# Antibody replacements against a Pseudomonas response regulator

The target is a response regulator from Pseudomonas: MTDLVPASATSPPNVLIVEDESMIRELLTLYLEDWGACVTAVASADEGRDEILSRNWSLLLSDVQTPGVLNGVDLAWITSQQKPQTRIIVMSGYYEFAGRVLPEGAVFLPKPWPLTRLNEIITGELAKAVKVECTLAK

The starting antibody Fv, numbered sequentially along its heavy (H:) and light (L:) chains, is: VH: QVQLVQSGAEVKKPGASVKVSCKAFGYTFTNYQIHWVRQAPGQGLEWVGWIFPIDGGTNYAQKFQGRVTMTRDTSISTAYMELSRLRSDDTAVYYCARFDAAYLAFDIWGQGTMVTVSS VL: DIQMTQSPSSVSASVGDRVTIACRASESIKKNLNWYQQRPGKAPQLLIYAADKLQSGVPSRFSGSGSGTDFTLTINSLQPEDFATYYCQQVYQYPLTFGGGTKLEIK

Predicted complex (target, then binder):
Amino acid sequence: MTDLVPASATSPPNVLIVEDESMIRELLTLYLEDWGACVTAVASADEGRDEILSRNWSLLLSDVQTPGVLNGVDLAWITSQQKPQTRIIVMSGYYEFAGRVLPEGAVFLPKPWPLTRLNEIITGELAKAVKVECTLAK
Amino acid sequence: QVQLVQSGAEVKKPGASVKVSCKAFGYTFTNYQIHWVRQAPGQGLEWVGWIFPIDGGTNYAQKFQGRVTMTRDTSISTAYMELSRLRSDDTAVYYCARFDAAYLAFDIWGQGTMVTVSS
Amino acid sequence: DIQMTQSPSSVSASVGDRVTIACRASESIKKNLNWYQQRPGKAPQLLIYAADKLQSGVPSRFSGSGSGTDFTLTINSLQPEDFATYYCQQVYQYPLTFGGGTKLEIK
Repeated sequence: MTDLVPASATSPPNVLIVEDESMIRELLTLYLEDWGACVTAVASADEGRDEILSRNWSLLLSDVQTPGVLNGVDLAWITSQQKPQTRIIVMSGYYEFAGRVLPEGAVFLPKPWPLTRLNEIITGELAKAVKVECTLAK
Repeated sequence: QVQLVQSGAEVKKPGASVKVSCKAFGYTFTNYQIHWVRQAPGQGLEWVGWIFPIDGGTNYAQKFQGRVTMTRDTSISTAYMELSRLRSDDTAVYYCARFDAAYLAFDIWGQGTMVTVSS
Repeated sequence: DIQMTQSPSSVSASVGDRVTIACRASESIKKNLNWYQQRPGKAPQLLIYAADKLQSGVPSRFSGSGSGTDFTLTINSLQPEDFATYYCQQVYQYPLTFGGGTKLEIK
């Protein structure tokens, strides 16, 4: 993995957010855009699967419980298998997560998450991420 | 070469339990959910639930909650479905199927296990 | 629960005929629909996923179409091995549900 250009100037990370609550989805989108990421946000892990399969990502940030047949843990495993370079953060209440195991290297972010915790985890994961060029939409 | 092989037919009395096995060959067992689907004689297909072998997570159709338990043994690449408090309308062929979550489909099926519940 | 309704319940046709089988969902399932073939005494086999995509190894005489609530399986130029029961399945929400089946018989 080689950067062809300086990361801060021309290679914003490409981030996928999966969150079914629209207000939280908007908050996370605005936060990550202010951080400097290219953000795609969807409401379900089923939609998240379509996005994971269609292109490359620096980071997946997914809630566990979403509408449809996949949950965020399923999506984490699909991502680890199909896009092994993508960093993975899974957000969950402890009860939603009980008895499930994440892929190696994936990070669990328990709800409720204070902004400082969110910032620490996202910044740490993006520092590890392979640079994935995004095309900024107008 | 990729296949699922199930245990043999079972005859049970009402009130008993049955445990059907499903052994995976030719692929990484822990990468795919195993779903269970049953088919009563002359009838259509009915979804029972799934287990994800990597972590043992399960999801059961509400109709079977409290009577079905799905487990797995990753050391022998085998999934199990146990159905308790059997009644005559549980008589069916029970299939295991591999679910490919990347395509949302059952791409490999076991040969089926006939479970007959009769007094 | 999403009900899947197949029609017809059975159809008689000759080798070489074109057959269409309909599947209707009780609410929109987008393109999250699969088709399976089940020969007598055998397990189902995947034919089509995502409404219109052929599974590897399935002959091109099979095709699927549709989105939302209305879906069609088409078999062009029937062959002797195509006489079986066909099931649609939604994979949009739990519980996963199947249509009642369409039995395709030789005329």

Every structure and binding effect here, however plausible, is computed rather than measured.

## 1. H:D55 and H:Y103

Would D to K at position H:55, with Y to A at H:103, hurt the antibody's grip? Yes, predicted binding weakens sharply.

In the parent, H:D55 forms a salt bridge with target R100 and a hydrogen bond to the backbone of target V101, while H:Y103 only grazes target R49. Lysine plausibly repels that first arginine, though the variant cannot be placed reliably. The starting design remains the parent.

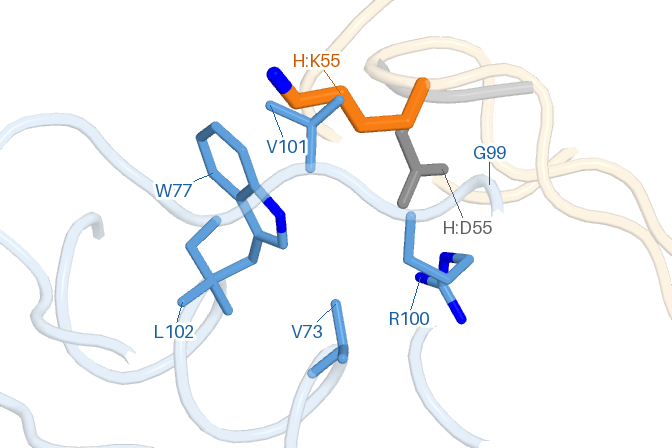
D (gray) to K (orange) at H:55 is overlaid on the parent's pose, with target residues including R100 and V101 in blue. Here and below, any dashes link polar atoms that lie close in one sampled model; the discussion ignores those that don't recur across predictions.

## 2. H:N31 and H:D55

Does N to R at position H:31, with D to Y at H:55, help, hurt or do nothing? It hurts predicted binding badly.

H:N31 rests against target Q81 and hydrogen-bonds to it through its backbone. No dependable pose emerges for the variant, but neutral tyrosine cannot keep the salt bridge to target R100.

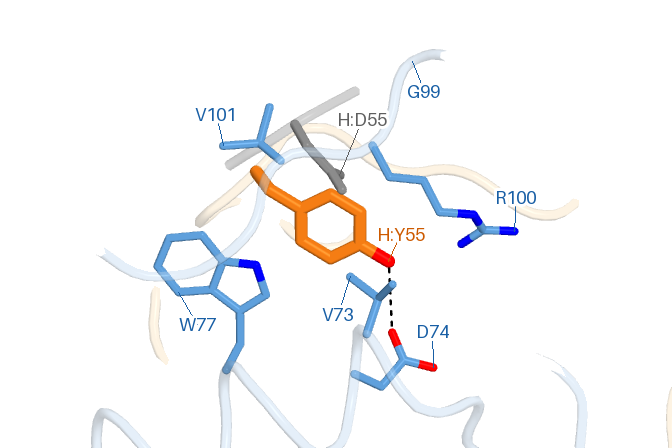
D to Y at H:55 appears with target W77, R100 and V101.

## 3. H:L104 and H:A105

Does L to G at position H:104, with A to R at H:105, gain or lose affinity? It is predicted to lose a great deal.

H:L104 nestles against target R49, V69 and L70, whereas H:A105 makes no lasting contact. The new arrangement is uncertain, but glycine removes the whole leucine side chain, making lost packing the likelier cause.

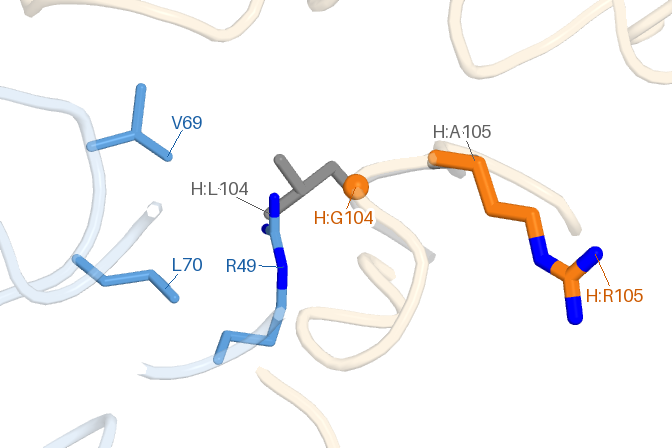
L to G at H:104 and A to R at H:105 appear with target R49, V69 and L70.

## 4. H:F52 and H:I54

Is F to Y at position H:52, with I to F at H:54, bad news? Yes, modelled binding suffers heavily.

Both parent residues lean on target W77. An added hydroxyl and a bulkier neighbour may spoil that hydrophobic fit, although there is no trustworthy pose to confirm it.

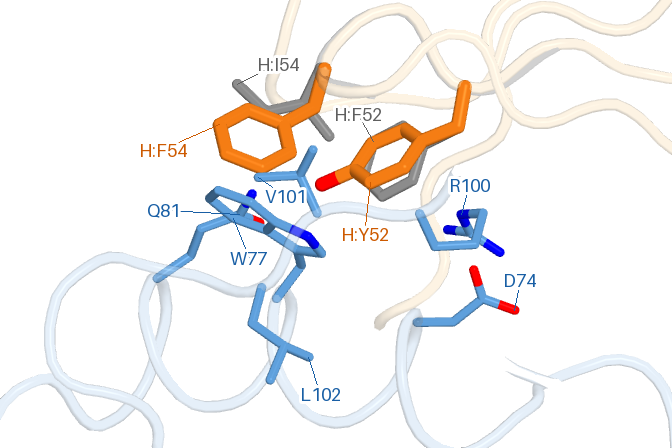
F to Y at H:52 and I to F at H:54 are overlaid on the parent's pose, with target D74, W77 and Q81.

## 5. H:F52 and H:D55

Would F to Y at position H:52, with D to S at H:55, loosen the grip? Yes, predicted binding falls steeply.

The parent's contacts with target W77 and R100 are both at stake, and the variant finds no clear position. Serine can hydrogen-bond, but offers arginine no opposite charge.

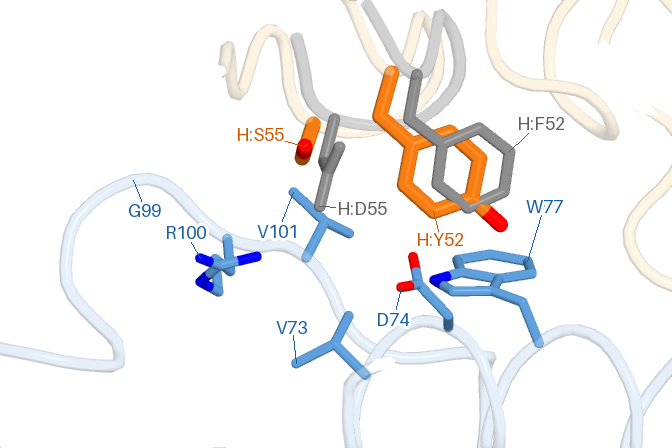
F to Y at H:52 and D to S at H:55 appear with target W77, R100 and V101.

## 6. H:L104 and L:Y94

Is L to W at position H:104, with Y to I at L:94, helpful, harmful or neutral? It is predicted to be very harmful.

Both parent residues touch target V69, and L:Y94 also hydrogen-bonds to its backbone. Isoleucine's side chain cannot make that bond, and tryptophan may crowd the leucine's site. The new contacts are unresolved.

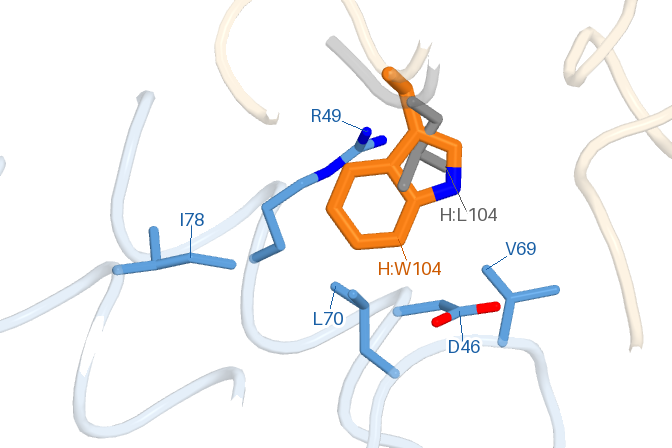
L to W at H:104 is overlaid on the parent's pose, with target R49, V69 and L70.

## 7. H:F52 and L:Y92

Does affinity rise or fall with F to E at position H:52 and Y to H at L:92? Computed affinity falls a long way.

Glutamate gains a salt bridge to target R100, but gives up packing against target W77 and sits near the negative target D74, probably a poor trade. Either residue at L:92 merely brushes the target.

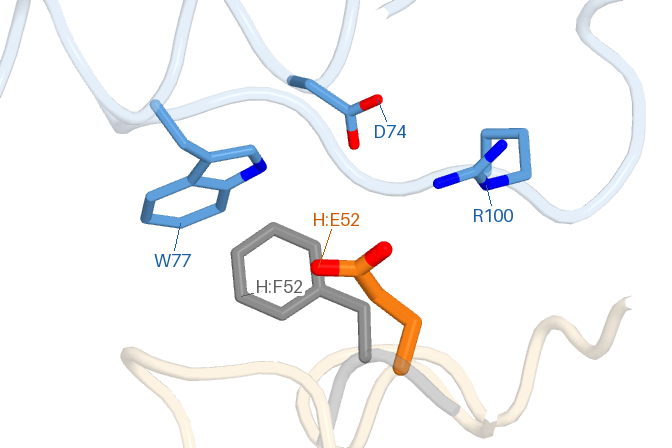
F to E at H:52 appears with target D74, W77 and R100.

## 8. H:D55 and H:A101

Does D to E at position H:55, with A to L at H:101, spell trouble? Yes, predicted binding suffers greatly.

The small H:A101 sits against target I78. Branched leucine may fit poorly there, or the longer glutamate may misplace its charge. Without a credible pose, the cause stays open.

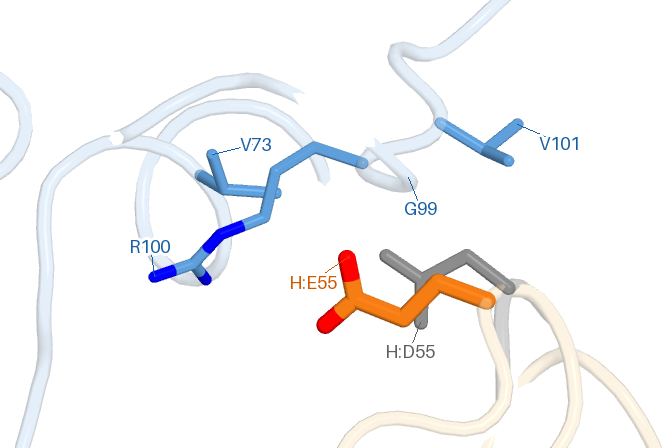
D to E at H:55 appears with target R100 and V101.

## 9. H:F52 and H:A101

Would F to M at position H:52, with A to E at H:101, weaken the hold? Yes, it is expected to weaken severely.

Methionine removes the aromatic ring beside target W77, and glutamate brings charge toward the hydrophobic target I78. Either could be costly, but the variant's placement is unreliable.

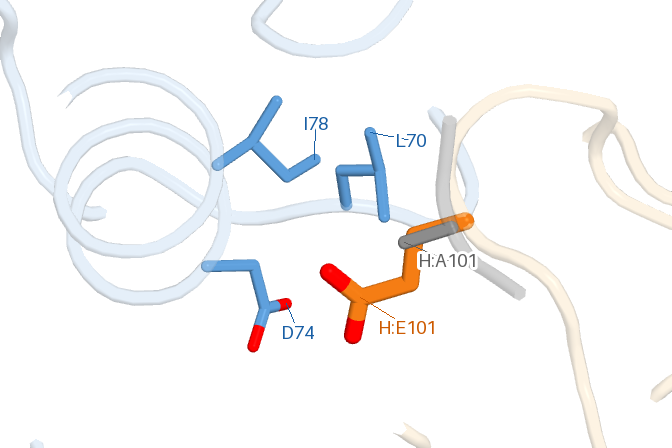
A to E at H:101 appears with target L70, D74 and I78.

## 10. H:N31 and H:F52

How does N to S at position H:31, with F to Q at H:52, rate? It hurts predicted binding.

Serine scarcely reaches target Q81. Glutamine exchanges packing against target W77 for a hydrogen bond to target D74, and the H:A102 backbone gains one to target R49. These bonds apparently fail to repay the lost packing.

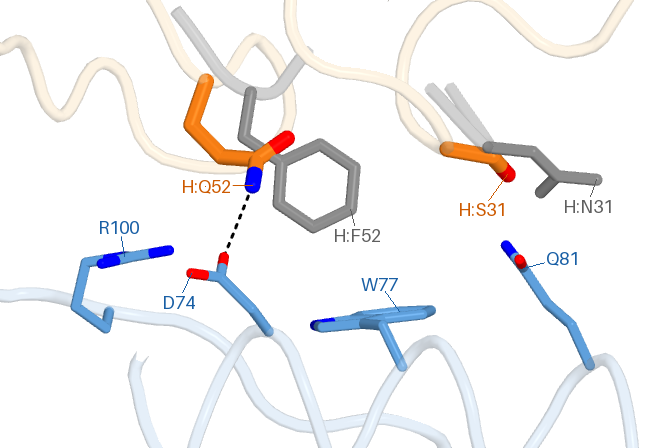
N to S at H:31 and F to Q at H:52 appear with target D74, W77 and Q81.

## 11. H:I54 and H:A101

Does I to V at position H:54, with A to M at H:101, gain or lose affinity? It is predicted to gain a great deal.

Valine keeps the contact with target W77. Where alanine met only target I78, methionine also reaches L70 and D74, suggesting that its flexible, unbranched chain fills available space. H:A102 also gains a backbone hydrogen bond to target R49 and contact with Q82. This variant becomes the parent.

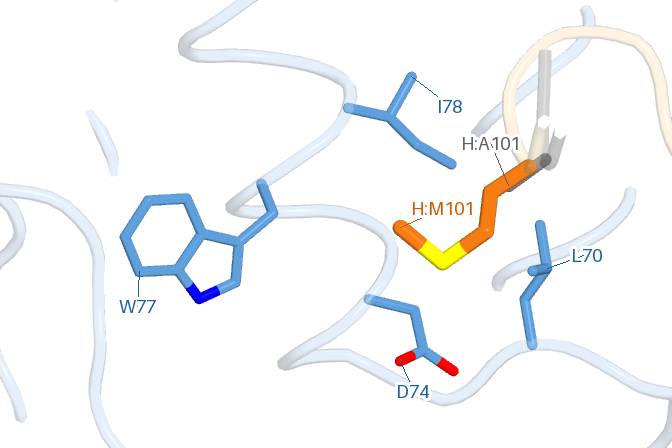
A to M at H:101 appears with target L70, D74 and I78.

## 12. H:Q33 and H:A105

Is Q to K at position H:33, with A to R at H:105, bad news? No, good news: modelled binding improves.

Glutamine hardly meets target D74, whereas lysine forms a salt bridge with it, and H:Y103 now settles against target L53. H:R105 makes no lasting contact, so the charge pair is the likelier explanation, though it is not tested alone. Both replacements pass into the new parent.

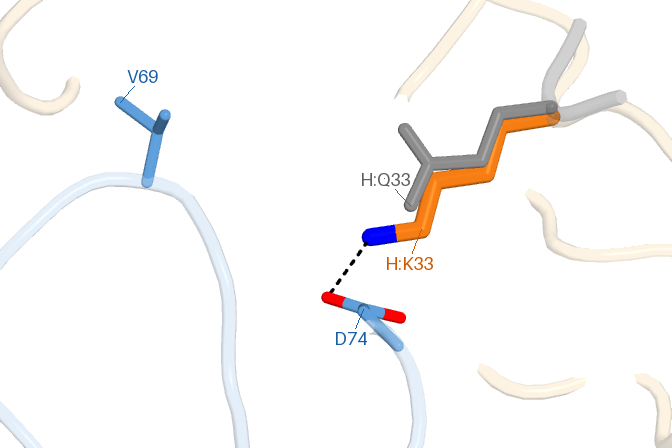
Q to K at H:33 appears with target V69 and D74.

## 13. H:A102 and H:Y103

Would A to L at position H:102, with Y to V at H:103, hurt the grip? No, predicted binding holds steady.

Leucine keeps target Q82 and adds I78, but the backbone hydrogen bond to target R49 disappears. Valine loses tyrosine's contact with target L53. Gains and losses seem to cancel, and the parent stays.

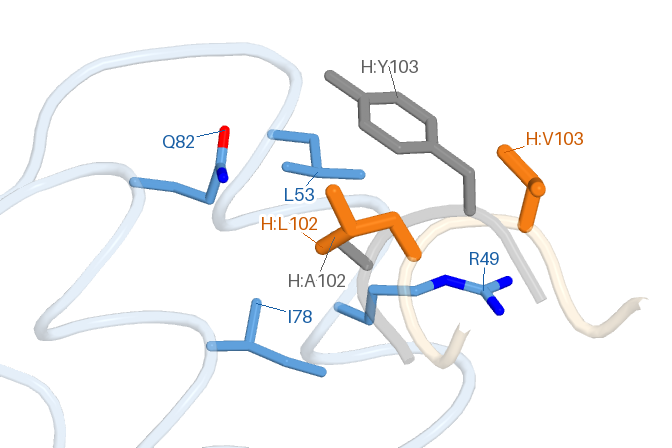
A to L at H:102 and Y to V at H:103 appear with target R49, L53, I78 and Q82.

## 14. H:N31 and L:Y94

Does N to Y at position H:31, with Y to M at L:94, help or hurt? Neither: the prediction is about neutral.

H:Y31 still lies against target Q81. Methionine keeps touching target V69 but loses the backbone hydrogen bond, perhaps offset by new packing of H:F99 on that valine. Neither replacement is kept.

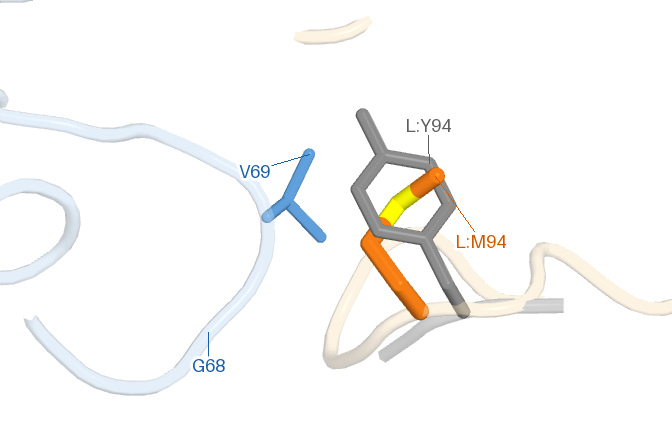
Y to M at L:94 appears with target G68 and V69.

## 15. H:V54 and H:D55

Does affinity rise or fall with V to W at position H:54 and D to K at H:55? Computed affinity drops sharply.

Tryptophan keeps target W77, adds V101 and hydrogen-bonds to the R100 backbone. Lysine still touches target R100 and V101, but loses aspartate's salt bridge and hydrogen bond. The charge reversal probably outweighs the added contacts.

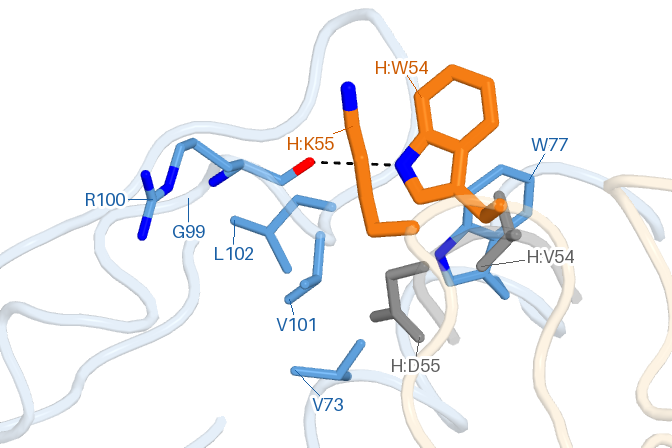
V to W at H:54 and D to K at H:55 appear with target W77, R100 and V101.

## 16. H:D55 and H:Y103

Is D to E at position H:55, with Y to F at H:103, bad news? No, predicted binding is about the same.

Glutamate preserves aspartate's bonds to target R100 and V101, and phenylalanine still meets target L53. This casts suspicion on the leucine in variant 8, although that variant has a different parent. Neither replacement is carried forward.

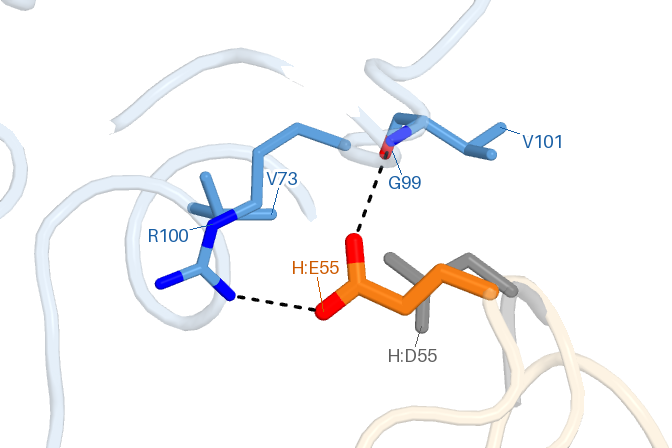
D to E at H:55 appears with target V73, R100 and V101.

## What this target wants

The best design is variant 12, which carries H:K33, H:V54, H:M101 and H:R105 and is predicted to bind far better than the start: VH: QVQLVQSGAEVKKPGASVKVSCKAFGYTFTNYKIHWVRQAPGQGLEWVGWIFPVDGGTNYAQKFQGRVTMTRDTSISTAYMELSRLRSDDTAVYYCARFDMAYLRFDIWGQGTMVTVSS VL: DIQMTQSPSSVSASVGDRVTIACRASESIKKNLNWYQQRPGKAPQLLIYAADKLQSGVPSRFSGSGSGTDFTLTINSLQPEDFATYYCQQVYQYPLTFGGGTKLEIK

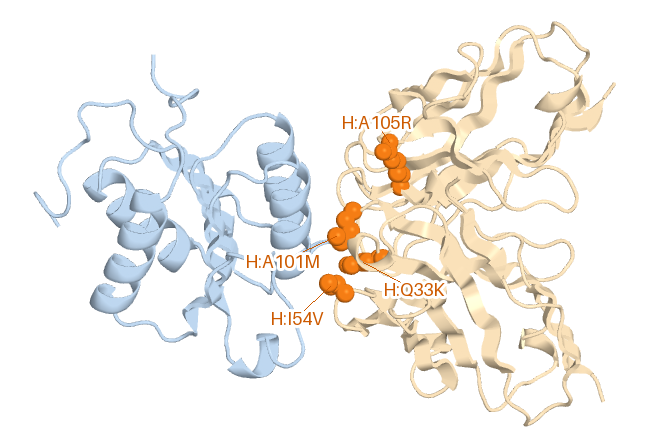
The final complex shows the target in pale blue, the antibody in pale orange and the changed side chains as orange spheres.

The predictions favor hydrophobic packing supported by matched charges. That means phenylalanine at H:52 and valine or isoleucine at H:54 against target W77, methionine at H:101 across target L70, D74 and I78, and leucine at H:104 against target R49 and L70. The charges are lysine at H:33 for target D74 and either acidic residue at H:55 for target R100. Positions H:31, H:102, H:103 and L:94 appear more forgiving.

The predictions argue against removing the negative charge at H:55, replacing H:F52, putting glycine or tryptophan at H:104, or using leucine or glutamate at H:101. Because every variant changes two residues, each single-position preference remains an inference.